# Tuning a minibinder against a bacterial acylphosphatase

Where a helix lies beside a β-sheet, a protein surface mixes nonpolar side chains, charges and backbone polar groups. A binder has to cover the first while giving the others a partner or access to water. The target here is an acylphosphatase from a Gammaproteobacteria bacterium, and the binder is a helical protein of 87 residues.

Target: MAAIRVQVYGTVQGVGFRYHTRNQAVALHLAGWVKNMHDGSVTVQAQGDAQHLAQLLEWLHQGPPHCRVARVESDWVAAEKDLTGFATY

Starting binder: SNEEEEKFERILEKLLEVVKKIPDKSLRTRAERVLKAIQQKADKFGEDVKKELSDLFALFKAMIKSGASAKSIEYMIEELEEILKEQ

This is the structural model for those sequences.
């Protein structure tokens, strides 16, 4: 099991980005969360199979319609014990 | 299978190109070395190992393209080195 943390910059708050990100993560069987940050960015943390993490990360570069993703940064992180489901904050 | 072998070779070749974008020279050299070693030993890997490597290659590629930190890159190199060592 791998885990990543992703910072997404652009026009990504107040435009349905977190809703669509959660739906993508659930469809990929990933656990984690997505959260709006005070600087206007969105943080996504996801854990699960490496192939599915790669697919989520590639999708995040595009984002859903009406969102504009300008930049994506990612890091490998420690998996959170007992994390299930995918939350929005 | 022949489909899994083609996928492995394709993603490995793509990752070899992407690791040239790693900013840190030492990590870039280390990444190139482990990937070339994997490439040279590919015929000795079982299909399960090739599938695991292909999935890790895809993640590694995506993270380098999204500006992963040097620590994250080093962690991913170490994971590949460990898999290679087990073969």
């Amino acid at each position: 099991m791998a885990a990543i943390r992703v910072q997404v910059y652009g026009t990504v708050q107040g435009v349905g980005f977190r809703y669509h990100t959660r739906n993508q993560a659930v469809a990929l069987h990933l656990a984690g969360w997505v959260k709006n940050m005070h600087d206007g960015s969105v943080t996504v943390q996801a854990q699960g199979d490496a192939q599915h993490l790669a697919q989520l990360l590639e999708w995040l570069h595009q984002g859903p319609p009406h969102c504009r993703v300008a930049r994506v940064e990612s890091d490998w992180v420690a998996a959170e014990k007992d994390l299930t489901g995918f939350a929005t904050y | 299978s022949n489909e899994e072998e083609e996928k492995f070779e394709r993603i490995l070749e793509k990752l070899l190109e992407v690791v040239k974008k790693i900013p840190d020279k030492s990590l870039r050299t280390r990444a190139e070395r482990v990937l070339k070693a994997i490439q040279q030993k590919a015929d000795k890997f079982g299909e399960d190992v090739k599938k695991e490597l292909s999935d890790l290659f895809a993640l590694f590629k995506a993270m380098i393209k999204s500006g992963a930190s040097a620590k994250s890159i080093e962690y991913m190199i170490e994971e590949l080195e460990e898999i290679l060592k087990e073969q």

All structures and binding effects come from a model's calculations, not from experiment. Each mutant is made from, and compared with, the best design so far, called the template. Changes always refer to the binder.

## L59→W

L59 lies in the binder's third helix. The model cannot place the starting binder reliably, so none of its residues has known contacts. Tryptophan here is predicted to weaken binding. The mutant's placement is also uncertain, so no contact explains the loss.

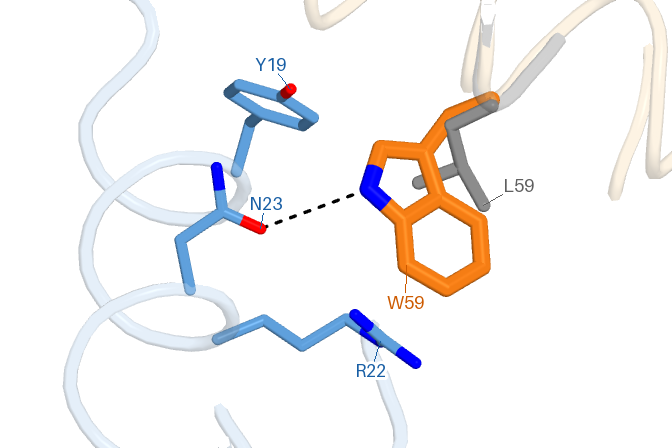
L59→W near target Y19, R22 and N23, with the old binder laid onto the new pose (old side chain gray, new one orange, target residues blue). Dashes in these pictures mark polar contacts in a single prediction; the text goes by what most predictions agree on, which may be fewer bonds.

## L59→A

Alanine cuts the same leucine back to a methyl group. This mutant ranks worse, again without a dependable pose. Lost nonpolar surface is one possible reason.

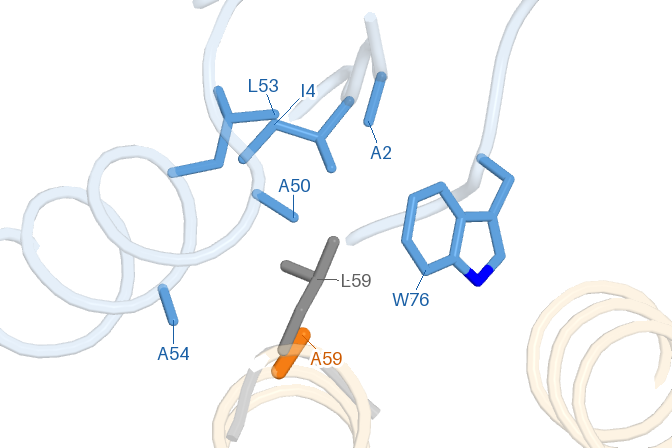
L59→A with target A2, I4, A50, L53, A54 and W76.

## A68→L + Y75→F

A68, in the loop after the third helix, grows to leucine, while Y75 in the fourth helix loses its hydroxyl. Predicted binding is essentially unchanged and the pose stays unresolved. Neither change is kept.

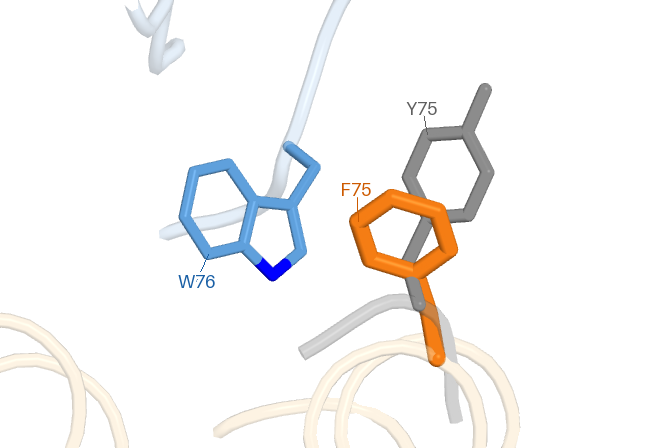
Y75→F beside target W76.

## L59→Y

Tyrosine replaces the leucine with a flat, hydroxyl-tipped ring. The result is a poorer predicted binder with no reliable placement. Since both larger and smaller residues lose ground, leucine's particular shape may matter.

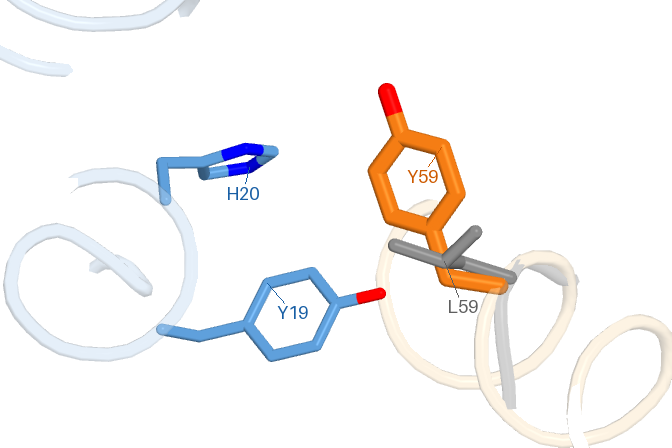
L59→Y near target Y19 and H20, with the old binder laid onto the new pose.

## A62→P

A62 sits about one helical turn beyond L59. Proline here is predicted to destabilize the complex. There are no trustworthy contacts to inspect, but proline lacks the amide hydrogen that helical hydrogen bonding needs and may distort the third helix.

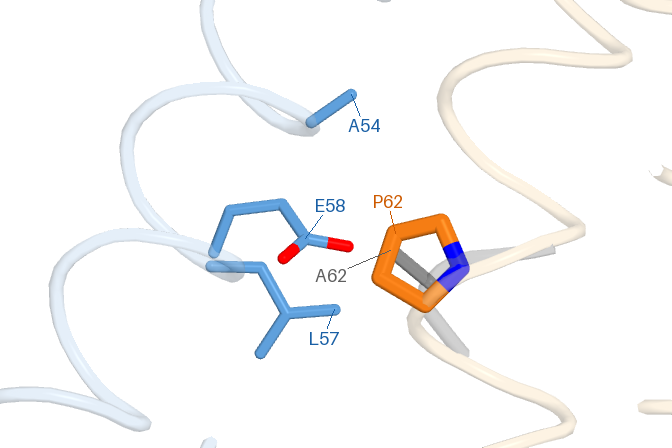
A62→P with target A54, L57 and E58.

## A58→L + A68→L

Two alanines, one in the third helix and one in the following loop, become leucines. The mutant ranks about level with the template and is not adopted. The extra nonpolar surface brings no settled pose.

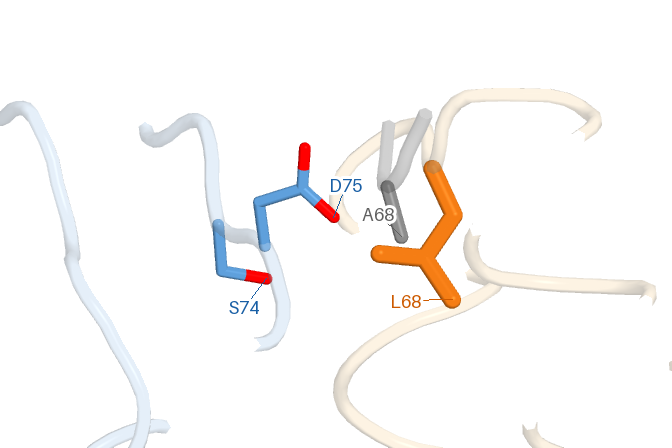
A68→L with target S74 and D75.

## L59→W + A62→K

Tryptophan at 59 is now paired with a long, positively charged lysine in place of A62. The pair ranks worse, and its position remains uncertain. Tryptophan alone is already unfavorable, so the lysine's own effect is unclear.

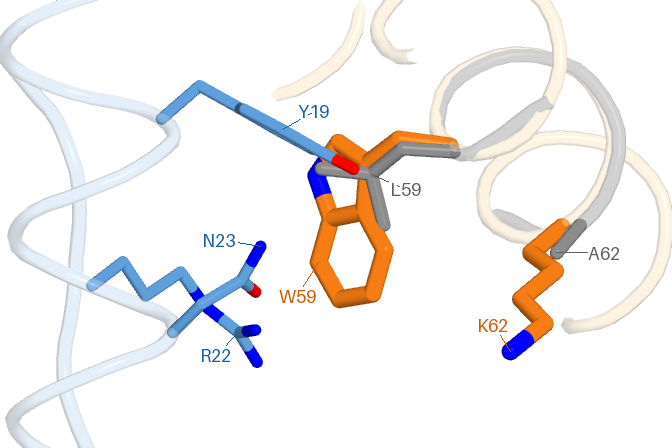
L59→W + A62→K near target Y19, R22 and N23, with the old binder laid onto the new pose.

## M63→K + S66→G

Toward the end of the third helix, nonpolar M63 becomes charged and S66 loses its side chain. Together they are predicted to weaken binding. With no firm pose and two changes at once, the cause cannot be assigned.

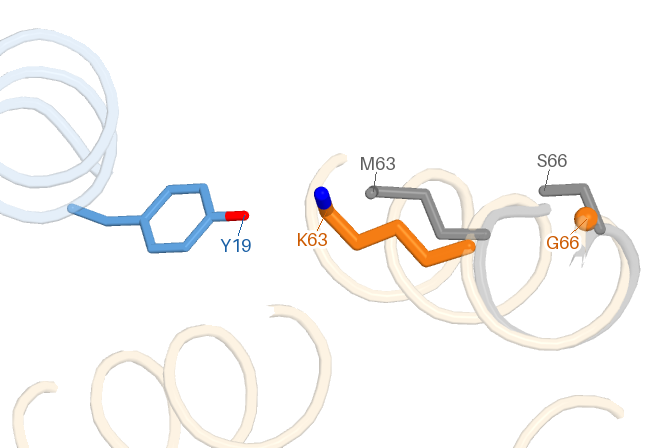
M63→K + S66→G near target Y19, with the old binder laid onto the new pose.

## L59→V

Valine keeps position 59 aliphatic, but is shorter and branches next to the backbone. It makes a poorer predicted binder, still without a defined pose. Nonpolar character alone apparently cannot stand in for leucine's reach and shape.

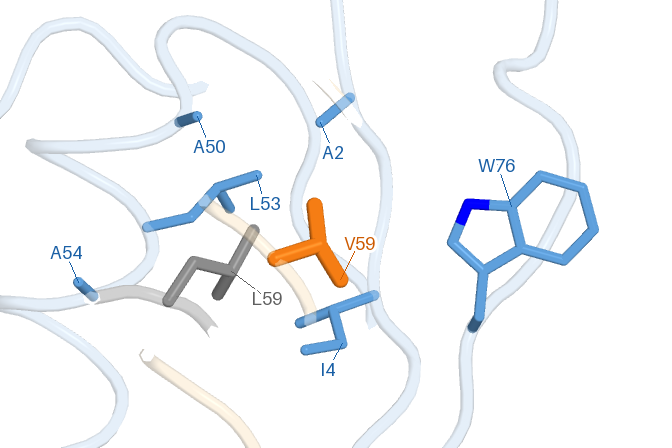
L59→V with target A2, I4, A50, L53, A54 and W76.

## D55→S + L59→Y

Serine removes the charge of D55, one turn before a tyrosine at 59. The combination ranks worse and cannot be placed reliably. It echoes the result for tyrosine alone and says little about serine.

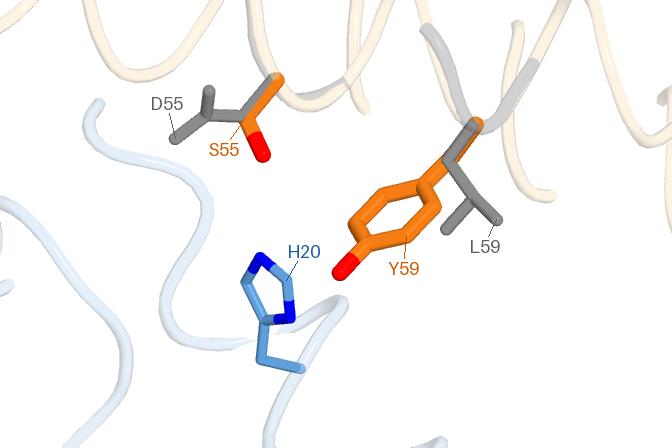
D55→S + L59→Y near target H20, with the old binder laid onto the new pose.

## L56→V

Another leucine of the third helix, L56, is shortened to valine. This is predicted to destabilize the complex. Contacts remain unknown, though valine's shorter reach and lower helix preference could both contribute. The starting binder is still the template.

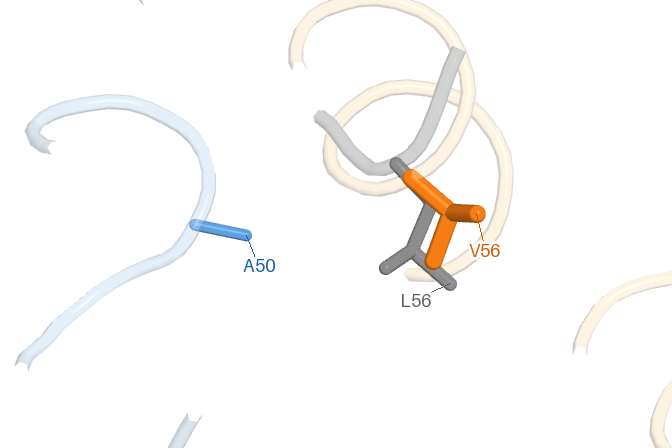
L56→V beside target A50.

## G67→H

G67 opens the loop after the third helix and has no side chain to offer the target. Histidine here is predicted to strengthen binding greatly, and the mutant becomes the template.

The model now settles on a pose, with binder H67 resting against R71 in a target strand. An imidazole ring can lie along an arginine side chain and also form hydrogen bonds. This added contact, perhaps helped by a less flexible loop, may fix the binder's position.

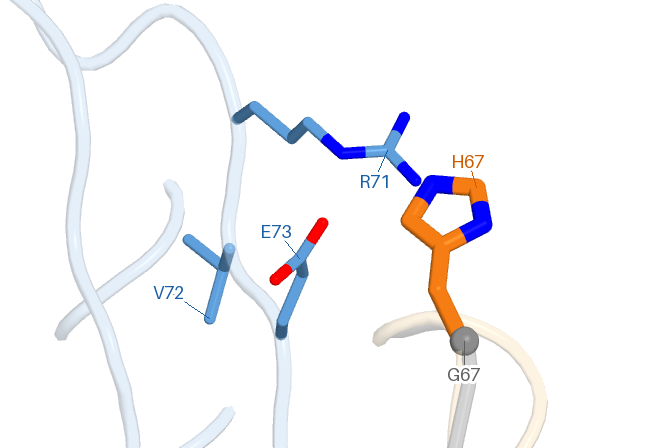
G67→H with target R71, V72 and E73.

## I11→N + K14→R

I11 and K14 lie in the first helix, and neither touches the target consistently. The double mutant ranks better, so both changes carry forward.

The new residues also make no lasting target contact. Elsewhere, binder M63 gains a backbone hydrogen bond to target S74, while binder K61 loses a salt bridge with target E58 and binder M76 loses contact with target W76. The effect seems indirect, perhaps a small shift of the helices, and cannot be credited to either change alone.

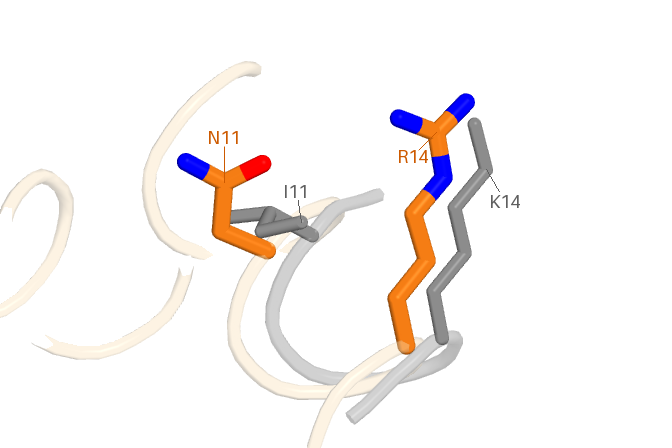
I11→N + K14→R, with no target residue close enough to be drawn.

## K61→A + S72→H

Binder K61, in the third helix, only grazes target E58. Binder S72, in the fourth, hydrogen bonds to target D75 and to the backbone of target W76. Replacing both gives a much poorer predicted binder.

The pose becomes uncertain again. Serine has more contacts to lose, and a bulky ring is unlikely to reproduce its close hydrogen bonds. That makes S72→H the likelier cause, although it is not tested alone.

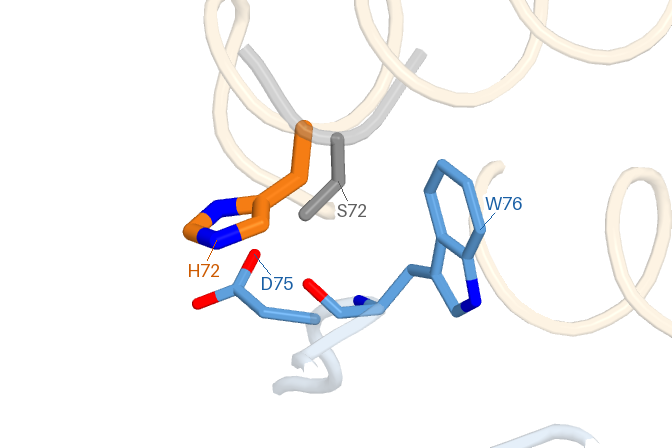
S72→H with target D75 and W76.

## S66→P + A68→G

Binder S66 nestles against target L57 and V72, hydrogen bonds to target H61, and pairs backbone to backbone with target S74. Binder A68 just brushes that same S74. The two changes are predicted to destabilize the complex severely.

No reliable pose survives. Proline removes serine's hydroxyl and constrains the backbone, while glycine may loosen the loop. Either could upset the fit against the target strand.

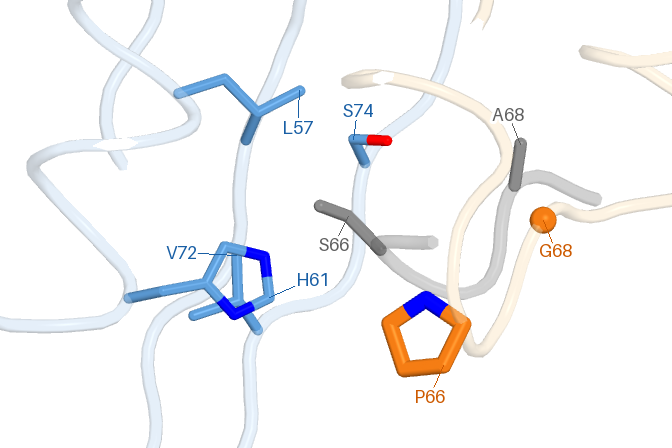
S66→P + A68→G with target L57, H61, V72 and S74, the mutant laid onto the earlier design's pose.

## D55→G

D55, in the third helix, lies against Q51 of the target helix. Removing its side chain is predicted to strengthen binding, and this mutant takes over as the template.

G55 makes only glancing contact with target A50 and Q51. However, binder L59 now reaches target I4, and binder S66 adds another backbone hydrogen bond to target S74. Glycine usually costs helix stability, but here shedding a charged side chain may let the helix seat more snugly.

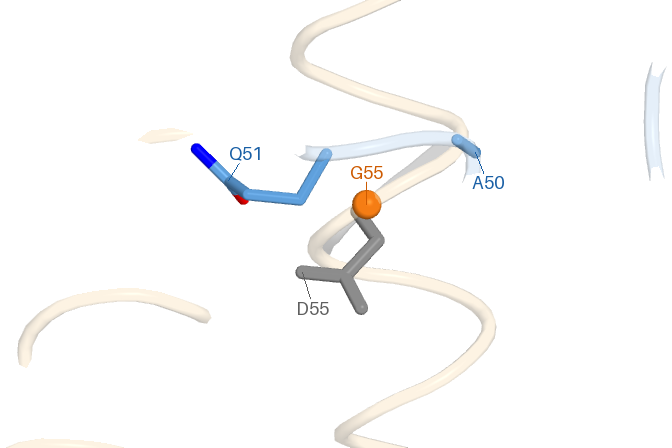
D55→G with target A50 and Q51.

## S66→L

S66 contacts target L57 and V72 and hydrogen bonds with target H61 and S74. With leucine in its place, the mutant ranks far worse.

L66 touches target L57 and H61, and binder L56 and L59 gain contact with target W76. Yet the hydrogen bonds at 66 vanish, as do binder M63's bond to target S74 and binder H67's packing and hydrogen bond with target R71. The larger side chain probably displaces this end of the binder, and the new nonpolar contacts do not compensate.

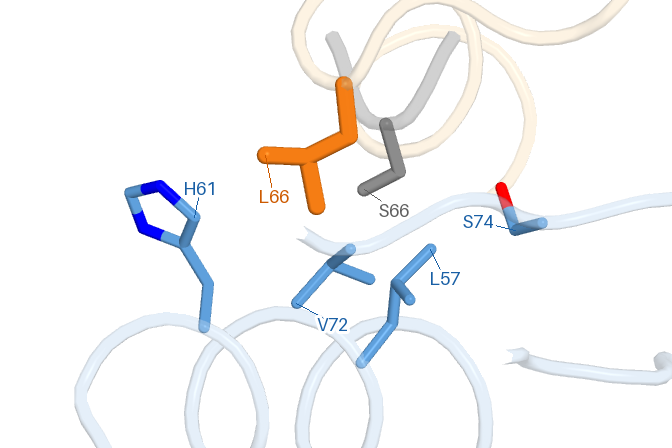
S66→L with target L57, H61, V72 and S74.

## A62→V

Binder A62 rests on target L57. Valine leaves predicted binding about where it was, so the template stands.

V62 touches both L57 and E58 of the target, but binder M63 and S66 each lose a backbone hydrogen bond to target S74. The added packing and lost bonds may roughly cancel.

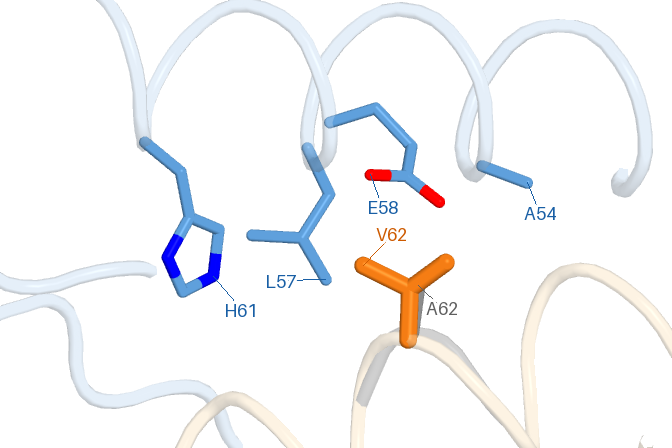
A62→V with target A54, L57, E58 and H61.

## The resulting design

The best design carries I11→N + K14→R + D55→G + G67→H. It ranks far better than the starting binder, and its interface is modelled with confidence.

Final binder: SNEEEEKFERNLERLLEVVKKIPDKSLRTRAERVLKAIQQKADKFGEDVKKELSGLFALFKAMIKSHASAKSIEYMIEELEEILKEQ

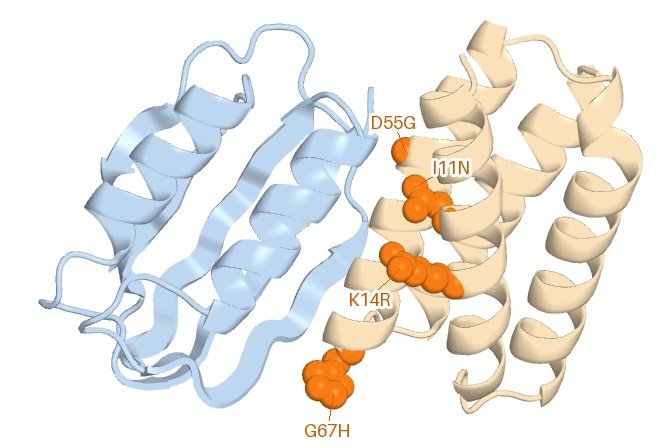
The final complex, with the target pale blue, the binder pale orange and the side chains that differ from the start as orange spheres.

## What this target wants from a binder

The predictions favor a nonpolar helix face laid between the target's helix and strands. Binder L59 covers target I4, A50, L53 and A54, which may explain why tryptophan, tyrosine, alanine and valine all rank worse there. Binder M63 spans target I4, L57 and S74 through W76. Around them, binder L56 meets target A50, binder A62 meets target L57, and binder F60 and Y75 contact target W76.

Along the target strand, the predictions favor precisely placed polar groups. Binder S66 hydrogen bonds with target H61 and S74, and binder S69 and S72 with target D75. Binder H67, the source of the one large gain, both packs against and hydrogen bonds to target R71. At binder position 55, glycine is preferred to aspartate.

The modelled outcomes argue against replacing the leucines at binder positions 56 and 59, putting proline in the third helix, or adding bulk at 66 and probably 72. Extra nonpolar contact appears to bring no benefit when it costs the hydrogen bonds to the target strand.